# Designing a nanobody against a Treponema DUF4406 domain-containing protein

The target is a DUF4406 domain-containing protein from Treponema: MIVYISGPITGIKNNNTEAFYKMEKALKKSFEKLPYFKIVNPQRLAIRVDAYFKEISRVLKKEKRPRWEDYMRACIAELAGCSHVVVLENYKKSKGVKVELFLAKLLGIPIFFSLEELRNNYKKF

The starting nanobody, numbered sequentially along its chain, is: QLQLVESGGGLVQAGGSMRLSCAASRNVGFSVLGWHRQAPGKQRELVAKIWYGDTDYADSVKGRFTISRDNTKNTVYLQMNSLKVEDTAVYYCAALDFEDIKTYWGQGTQVTVSS

Modelled complex:
Amino acid sequence: MIVYISGPITGIKNNNTEAFYKMEKALKKSFEKLPYFKIVNPQRLAIRVDAYFKEISRVLKKEKRPRWEDYMRACIAELAGCSHVVVLENYKKSKGVKVELFLAKLLGIPIFFSLEELRNNYKKF
Amino acid sequence: QLQLVESGGGLVQAGGSMRLSCAASRNVGFSVLGWHRQAPGKQRELVAKIWYGDTDYADSVKGRFTISRDNTKNTVYLQMNSLKVEDTAVYYCAALDFEDIKTYWGQGTQVTVSS
């Protein structure tokens, strides 16, 4: 089970970091005993994108800074390999969440709007 | 571990053409891909790089060399035209991997340009 955490980032205090890591911790507690359990957390992915662009800048000897599209490209690529999506609160105005949910629907990836909904669905399999 | 395997090197006459290929062992869609070369007694130098559709070239090869990629084959190419004796070197494929932010190198392929 590979779970993608979808949630609003832009325009929220500290890019909504607390909400993402709180959900990650709760997912680990719920599913840590499962073999091959993985979480895709966009906050951790964004840190990797930032580090990657620093290394690109060093290799190219030119300043390269990630844009919103670079973060979204990384997120979309990881989402495509996920088996489940869990959605954080206050998602309805988020452009990033809208894109992720649209793609999840196109790819047939089930979407859950709470951890409890995900737990209940997982027990059925 | 990302593995890179070069092919296509060899002997060519000055003014000739040659195409190098580098196959990656897994998806490199986010990677900066490049070709470097090392001539005898010199430091390894960047020849060309590609990142998505963005390309850049060393001044010494601009207009003669073309880097391209085929994502369906996880392969990067270097088309070398109007070759000069000074292009003689071992050519290395390189990839900056997004997953671990490390540069991976192939074993190199010899290109020898004879006058």

All structures and outcomes here are computed predictions, untested by experiment.

## Design 1

Problem: The binder changes Y to F at position 52 and F to I at position 98. Its Y52 touches target R73, and its F98 touches target L45, R48, V49 and Y52. Before I order this, does it hurt binding?

Solution: Yes, predicted binding suffers badly. No reliable pose emerges to show which change is responsible.

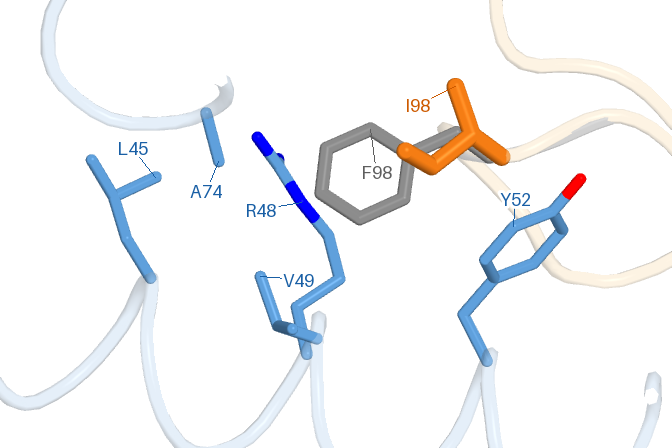
F to I at position 98 near target R48, V49 and Y52, with the old side chain gray, the new orange and target residues blue. The close-ups each come from a single predicted structure, whose polar contacts are dashed; a bond that most other predictions lack is treated as absent in the text.

## Design 2

Problem: The changes are W to V at position 51, L to F at 96 and D to Y at 97. W51 meets target F53 and I56, L96 meets target Y52, E55 and I56, and D97 grazes target Y52. Help, hindrance or neither?

Solution: A large predicted hindrance. The binder cannot be placed confidently, so the cause stays open.

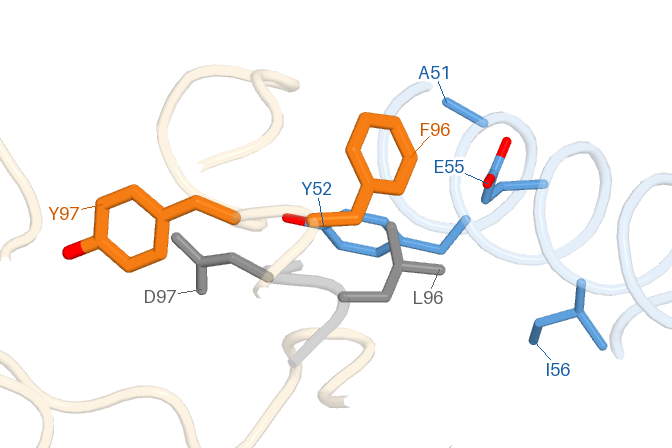
L to F at position 96 and D to Y at 97, near target Y52, E55 and I56.

## Design 3

Problem: The same starting contacts are at stake with W to L at position 51, L to D at 96 and D to Y at 97. Is this worth synthesizing for tighter binding?

Solution: No, it is expected to bind far worse. The pose is uncertain, though burying aspartate in place of leucine could be costly.

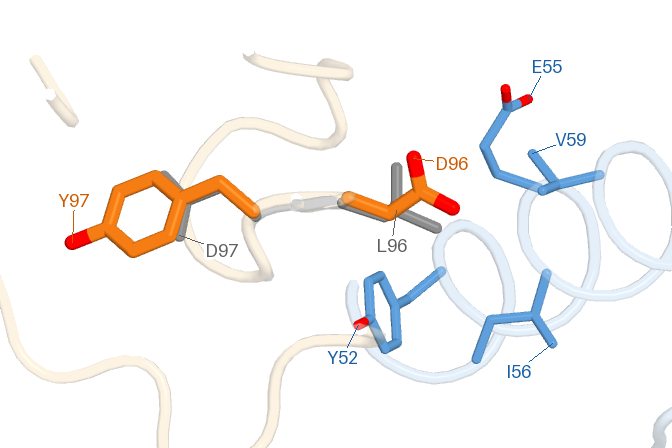
L to D at position 96 and D to Y at 97, overlaid on the earlier pose near target Y52 and E55.

## Design 4

Problem: Take F to M at position 30, D to K at 56 and E to R at 99. F30 rests against target R73, A74 and A77, while D56 and E99 form salt bridges with target K62 and R48. Is affinity lost or gained?

Solution: Predicted affinity is lost. No dependable pose results, but both charge reversals may turn attraction into repulsion.

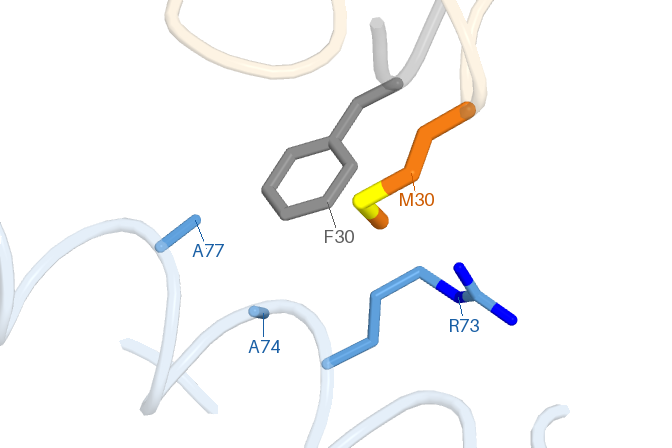
F to M at position 30, beside target R73, A74 and A77.

## Design 5

Problem: The binder changes S to G at position 31 and I to F at 101. S31 brushes target Y52, and I101 lies against target A51, Y52 and E55. Keep or toss?

Solution: Toss; modelled binding worsens sharply. There are no trustworthy new contacts to explain why.

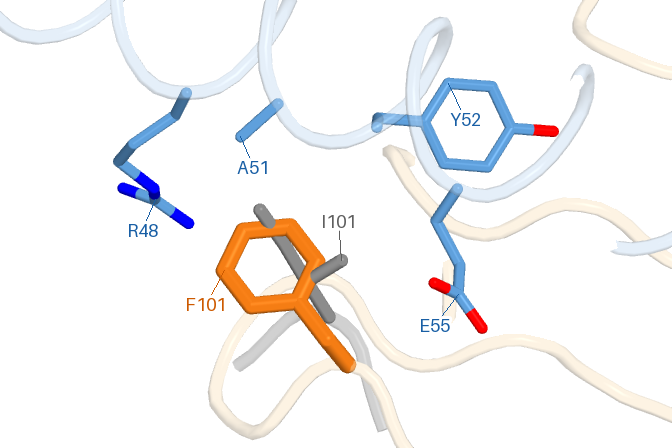
I to F at position 101, beside target A51, Y52 and E55.

## Design 6

Problem: Consider F to V at position 30, S to M at 31, V to L at 32 and L to Y at 96. All four old residues contact target Y52, S31 only faintly. Is this an improvement?

Solution: No, it is a predicted step backward, with placement too uncertain to interpret. The starting nanobody remains the best design so far.

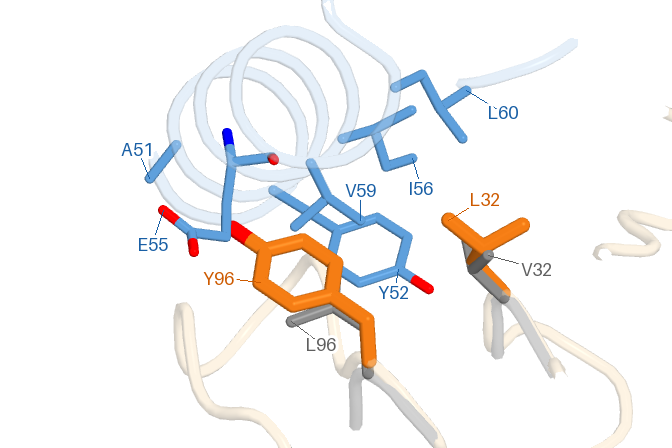
L to Y at position 96 and V to L at 32, overlaid on the earlier pose near target Y52 and I56.

## Design 7

Problem: The changes are W to F at position 51 in CDR2 and I to T at 101 in CDR3. W51 touches target F53 and I56; I101 touches target A51, Y52 and E55. Before ordering, should I expect binding to suffer?

Solution: No, predicted binding improves, and both changes carry forward. F51 additionally reaches target L60, T101 loses target A51, and binder F30 gains packing against target Y52, F53 and D70. The smaller ring may fit the hydrophobic helix face better, though neither change is tested alone.

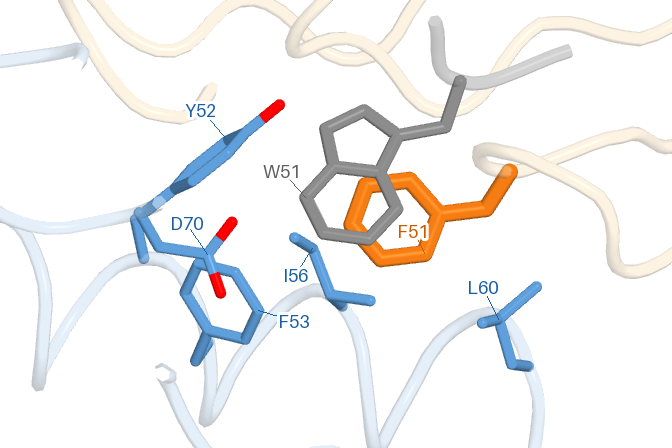
W to F at position 51, beside target F53, I56 and L60.

## Design 8

Problem: Take G to A at position 29, F to Y at 30, D to A at 54 and F to L at 98. G29 grazes target R73, F30 and F98 both touch target Y52, and D54 pairs with target K64. What is the verdict?

Solution: A major predicted hindrance. Losing the salt bridge or the ring at 98 might matter, but no credible pose supports either explanation.

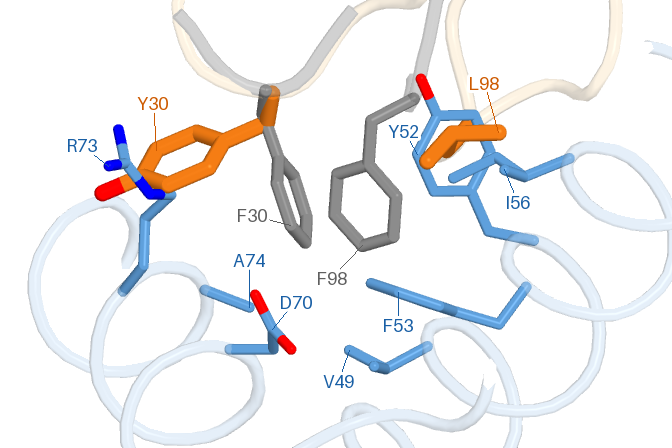
F to Y at position 30 and F to L at 98, overlaid on the earlier pose near target V49, Y52 and D70.

## Design 9

Problem: The binder changes F to Y at position 30 in CDR1, D to L at 56 and D to T at 97. F30 meets target Y52, F53, D70 and R73, D56 now lacks a stable partner, and D97 skims target Y52. Is it worth making?

Solution: Likely yes; predicted binding improves, making this the best design so far. Y30 adds a hydrogen bond to target D70, L56 lies against target L60 and K61, and T97 stays peripheral. The added hydroxyl and hydrophobic contact may outweigh the hydrogen bonds lost by binder K49 and Y52.

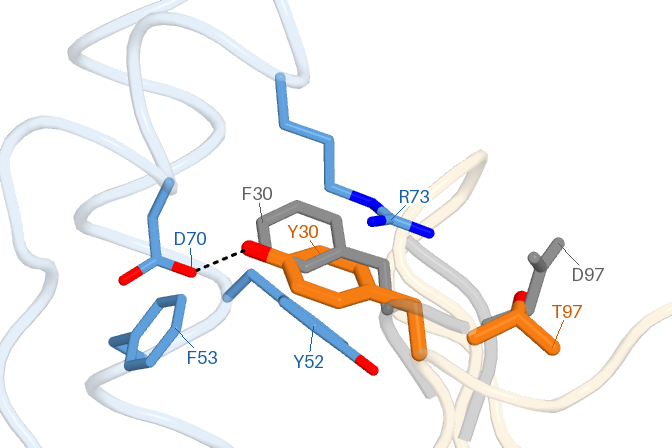
F to Y at position 30 and D to T at 97, with target Y52, D70 and R73.

## Design 10

Problem: CDR3 changes F to W at position 98, E to D at 99 and T to Y at 101. F98 touches target R48, V49, Y52 and A74, E99 has a backbone hydrogen bond with target R48, and T101 touches target Y52 and E55. Does affinity rise or fall?

Solution: Computed affinity falls. W98 keeps the same partners and Y101 bonds to the backbone of target R48, but D99 hardly reaches that arginine and Y101 leaves target E55. Those losses may outweigh the gains.

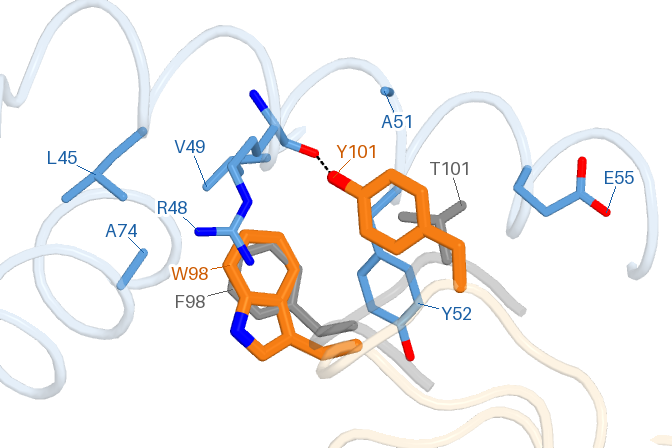
F to W at position 98 and T to Y at 101, near target R48, A51 and Y52.

## Design 11

Problem: Consider K to R at position 49, F to N at 51, L to F at 56 and F to E at 98. K49, F51 and L56 together cover target F53, I56, V59 and L60, while F98 sits by target V49 and Y52. Keep or discard?

Solution: Discard; predicted binding is far worse. The pose is unresolved, but replacing two aromatic rings with polar groups plausibly removes important packing.

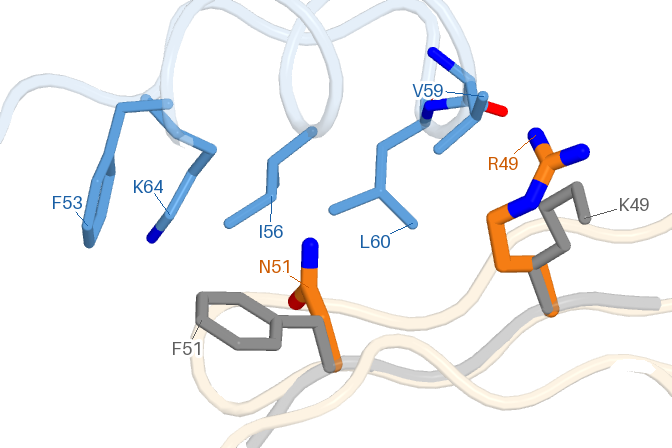
F to N at position 51 and K to R at 49, overlaid on the earlier pose near target F53, V59 and L60.

## Design 12

Problem: The changes are Y to N at position 30, L to I at 96 and T to S at 101. All three old side chains press against target Y52, and Y30 also bonds to target D70. Does this beat the best design so far?

Solution: No, it is a large predicted step backward. N30 and I96 retain backbone hydrogen bonds with target Y52, but all three positions stop packing against it, and the bond to target D70 disappears. Backbone bonds alone seem insufficient.

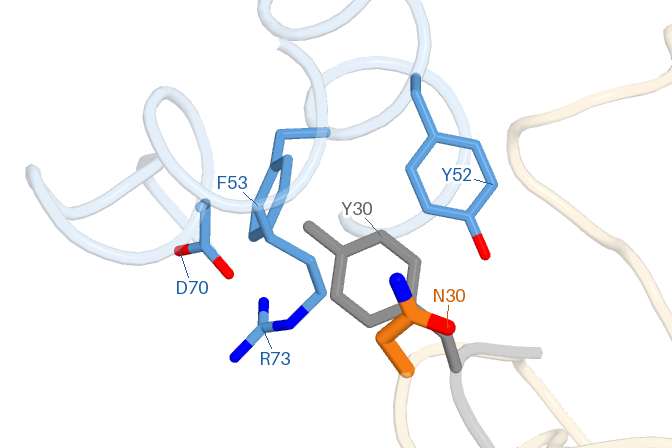
Y to N at position 30, near target Y52, F53, D70 and R73.

## Design 13

Problem: Take Y to F at position 30, G to D at 53, T to G at 97 and T to I at 101. Y30 contacts target Y52, F53, D70 and R73, T101 meets target Y52 and E55, and G53 and T97 make little or no contact. Before this is ordered, does it harm binding?

Solution: Yes, modelled binding suffers. I101 adds target A51, but F30 retains only target R73. Losing the hydroxyl may loosen CDR1, although the accompanying changes could contribute.

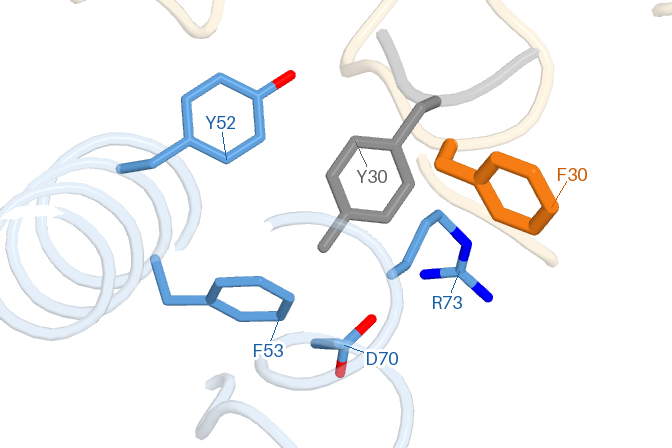
Y to F at position 30, near target Y52, D70 and R73.

## Design 14

Problem: CDR2 changes Y to R at position 52 and G to S at 53. Neither old residue consistently touches the target now. Does this help, hinder or neither?

Solution: Neither, really; predicted binding is about the same, so the pair is not adopted. Binder R52 forms a salt bridge with target D70 but approaches positive target R67, while S53 has no stable partner. Repulsion and packing lost elsewhere may cancel the gain.

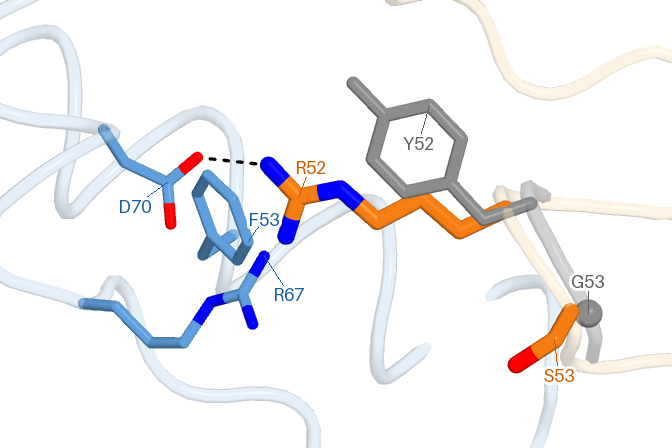
Y to R at position 52 and G to S at 53, near target R67 and D70.

## Design 15

Problem: The binder changes Y to R at position 52, G to S at 53, D to G at 100 and T to I at 101. Of these, only T101 has steady contacts, with target Y52 and E55. Does this merit synthesis?

Solution: Probably; predicted binding improves, and all four changes carry forward. R52 again pairs with target D70, I101 adds target A51, and G100 makes no lasting contact. Comparison with design 14 points to positions 100 and 101 jointly, perhaps through better packing and a more accommodating loop.

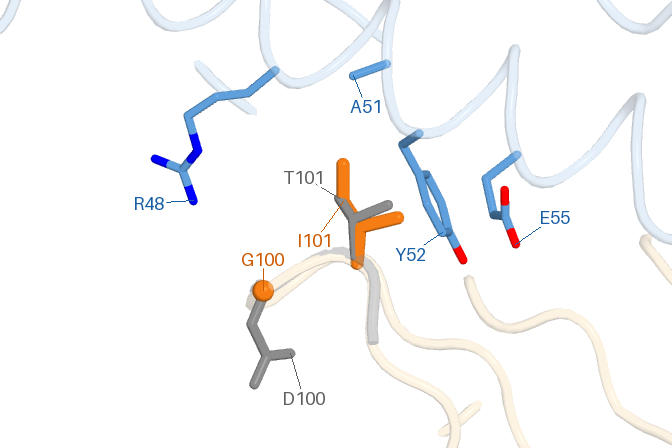
T to I at position 101 and D to G at 100, near target A51, Y52 and E55.

## Design 16

Problem: Consider G to A at position 29 and L to E at 56. G29 has no regular partner, while L56 rests on target L60 and K61. Does the variant gain or lose affinity?

Solution: It loses predicted affinity. A29 adds no contact, and E56 only brushes target L60 and K61. Despite the nearby lysine, this spot seems to favor hydrophobic packing over negative charge.

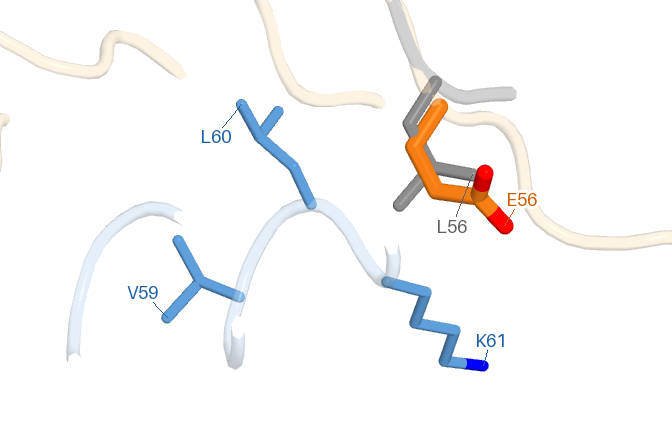
L to E at position 56, beside target L60 and K61.

## Design 17

Problem: The changes are K to I at position 49 and L to H at 96. K49 touches target V59; L96 touches target Y52, E55 and I56. Keep or toss?

Solution: Toss; computed binding worsens greatly. I49 adds target L60, but H96 loses target E55 and I56, and binder Y30 loses target Y52 and F53. The polar ring may fit poorly and disturb neighboring packing.

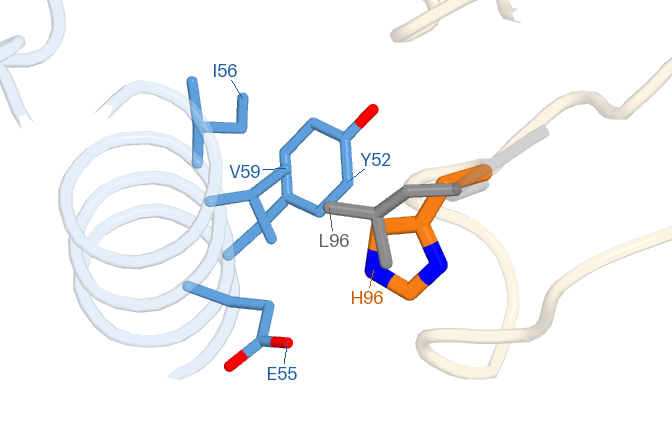
L to H at position 96, beside target Y52, E55 and I56.

## Design 18

Problem: Take Y to E at position 30 and F to E at 98. Both rings touch target Y52, with Y30 also against target R73 and F98 against target R48. Is this an improvement?

Solution: No, it is a predicted setback. The glutamates form salt bridges with those arginines, but packing on target V49, F53 and A74 disappears, and E30 approaches negative target D70. Charge pairing apparently cannot replace the rings.

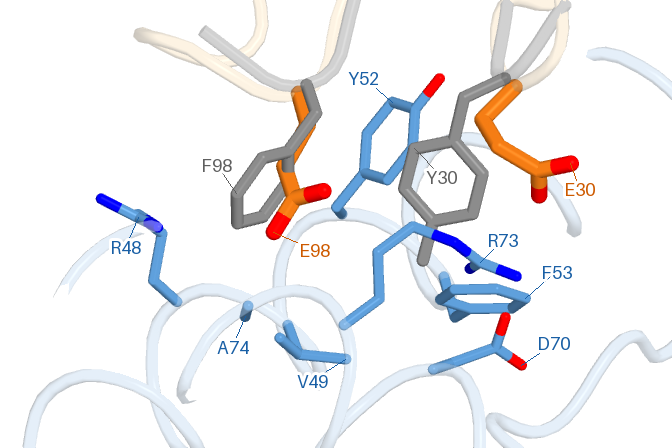
Y to E at position 30 and F to E at 98, near target R48, D70 and R73.

## Design 19

Problem: The binder changes Y to V at position 30, F to M at 51, T to M at 97 and I to H at 101. Y30 meets target Y52, F53, D70 and R73, F51 and I101 lie along the target helix, and T97 grazes target Y52. Before I order it, is binding hurt?

Solution: Yes, predicted binding suffers severely. M51, M97 and H101 keep their predecessors' partners, but V30 retains only a backbone hydrogen bond with target Y52. The missing tyrosine is the likeliest cause.

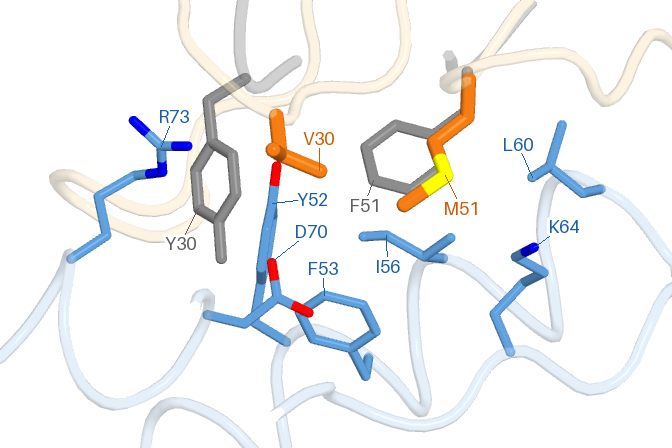
F to M at position 51 and Y to V at 30, near target Y52, F53 and D70.

## What this target wants

Design 15 is the best overall, with a confidently modelled interface and far better predicted binding than the start: QLQLVESGGGLVQAGGSMRLSCAASRNVGYSVLGWHRQAPGKQRELVAKIFRSDTLYADSVKGRFTISRDNTKNTVYLQMNSLKVEDTAVYYCAALTFEGIKTYWGQGTQVTVSS

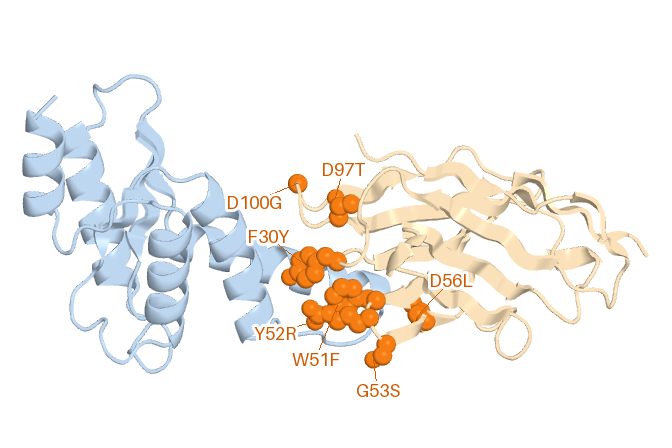
The final complex, with the target pale blue, the binder pale orange and side chains that differ from the start as orange spheres.

The predictions favor surrounding target Y52 with binder Y30, L96, F98 and I101. Position 30 suits an aromatic ring whose hydroxyl can reach target D70, 96 suits leucine, and 98 suits phenylalanine. At 101, both isoleucine and threonine appear in improved designs.

Farther along the helix, the predictions favor hydrophobic binder V32, F51 and L56 over target F53, I56, V59 and L60. Salt bridges supplement this packing, from binder D54 to target K62 and K64 and from binder R52 to target D70, though the latter brings no clear gain in design 14.

The predictions disfavor small or charged replacements for the binder's rings at 30 and 98, polar residues at 96, glutamate at 56 and bulky rings at 101. Because changes come in groups, each preference remains an inference.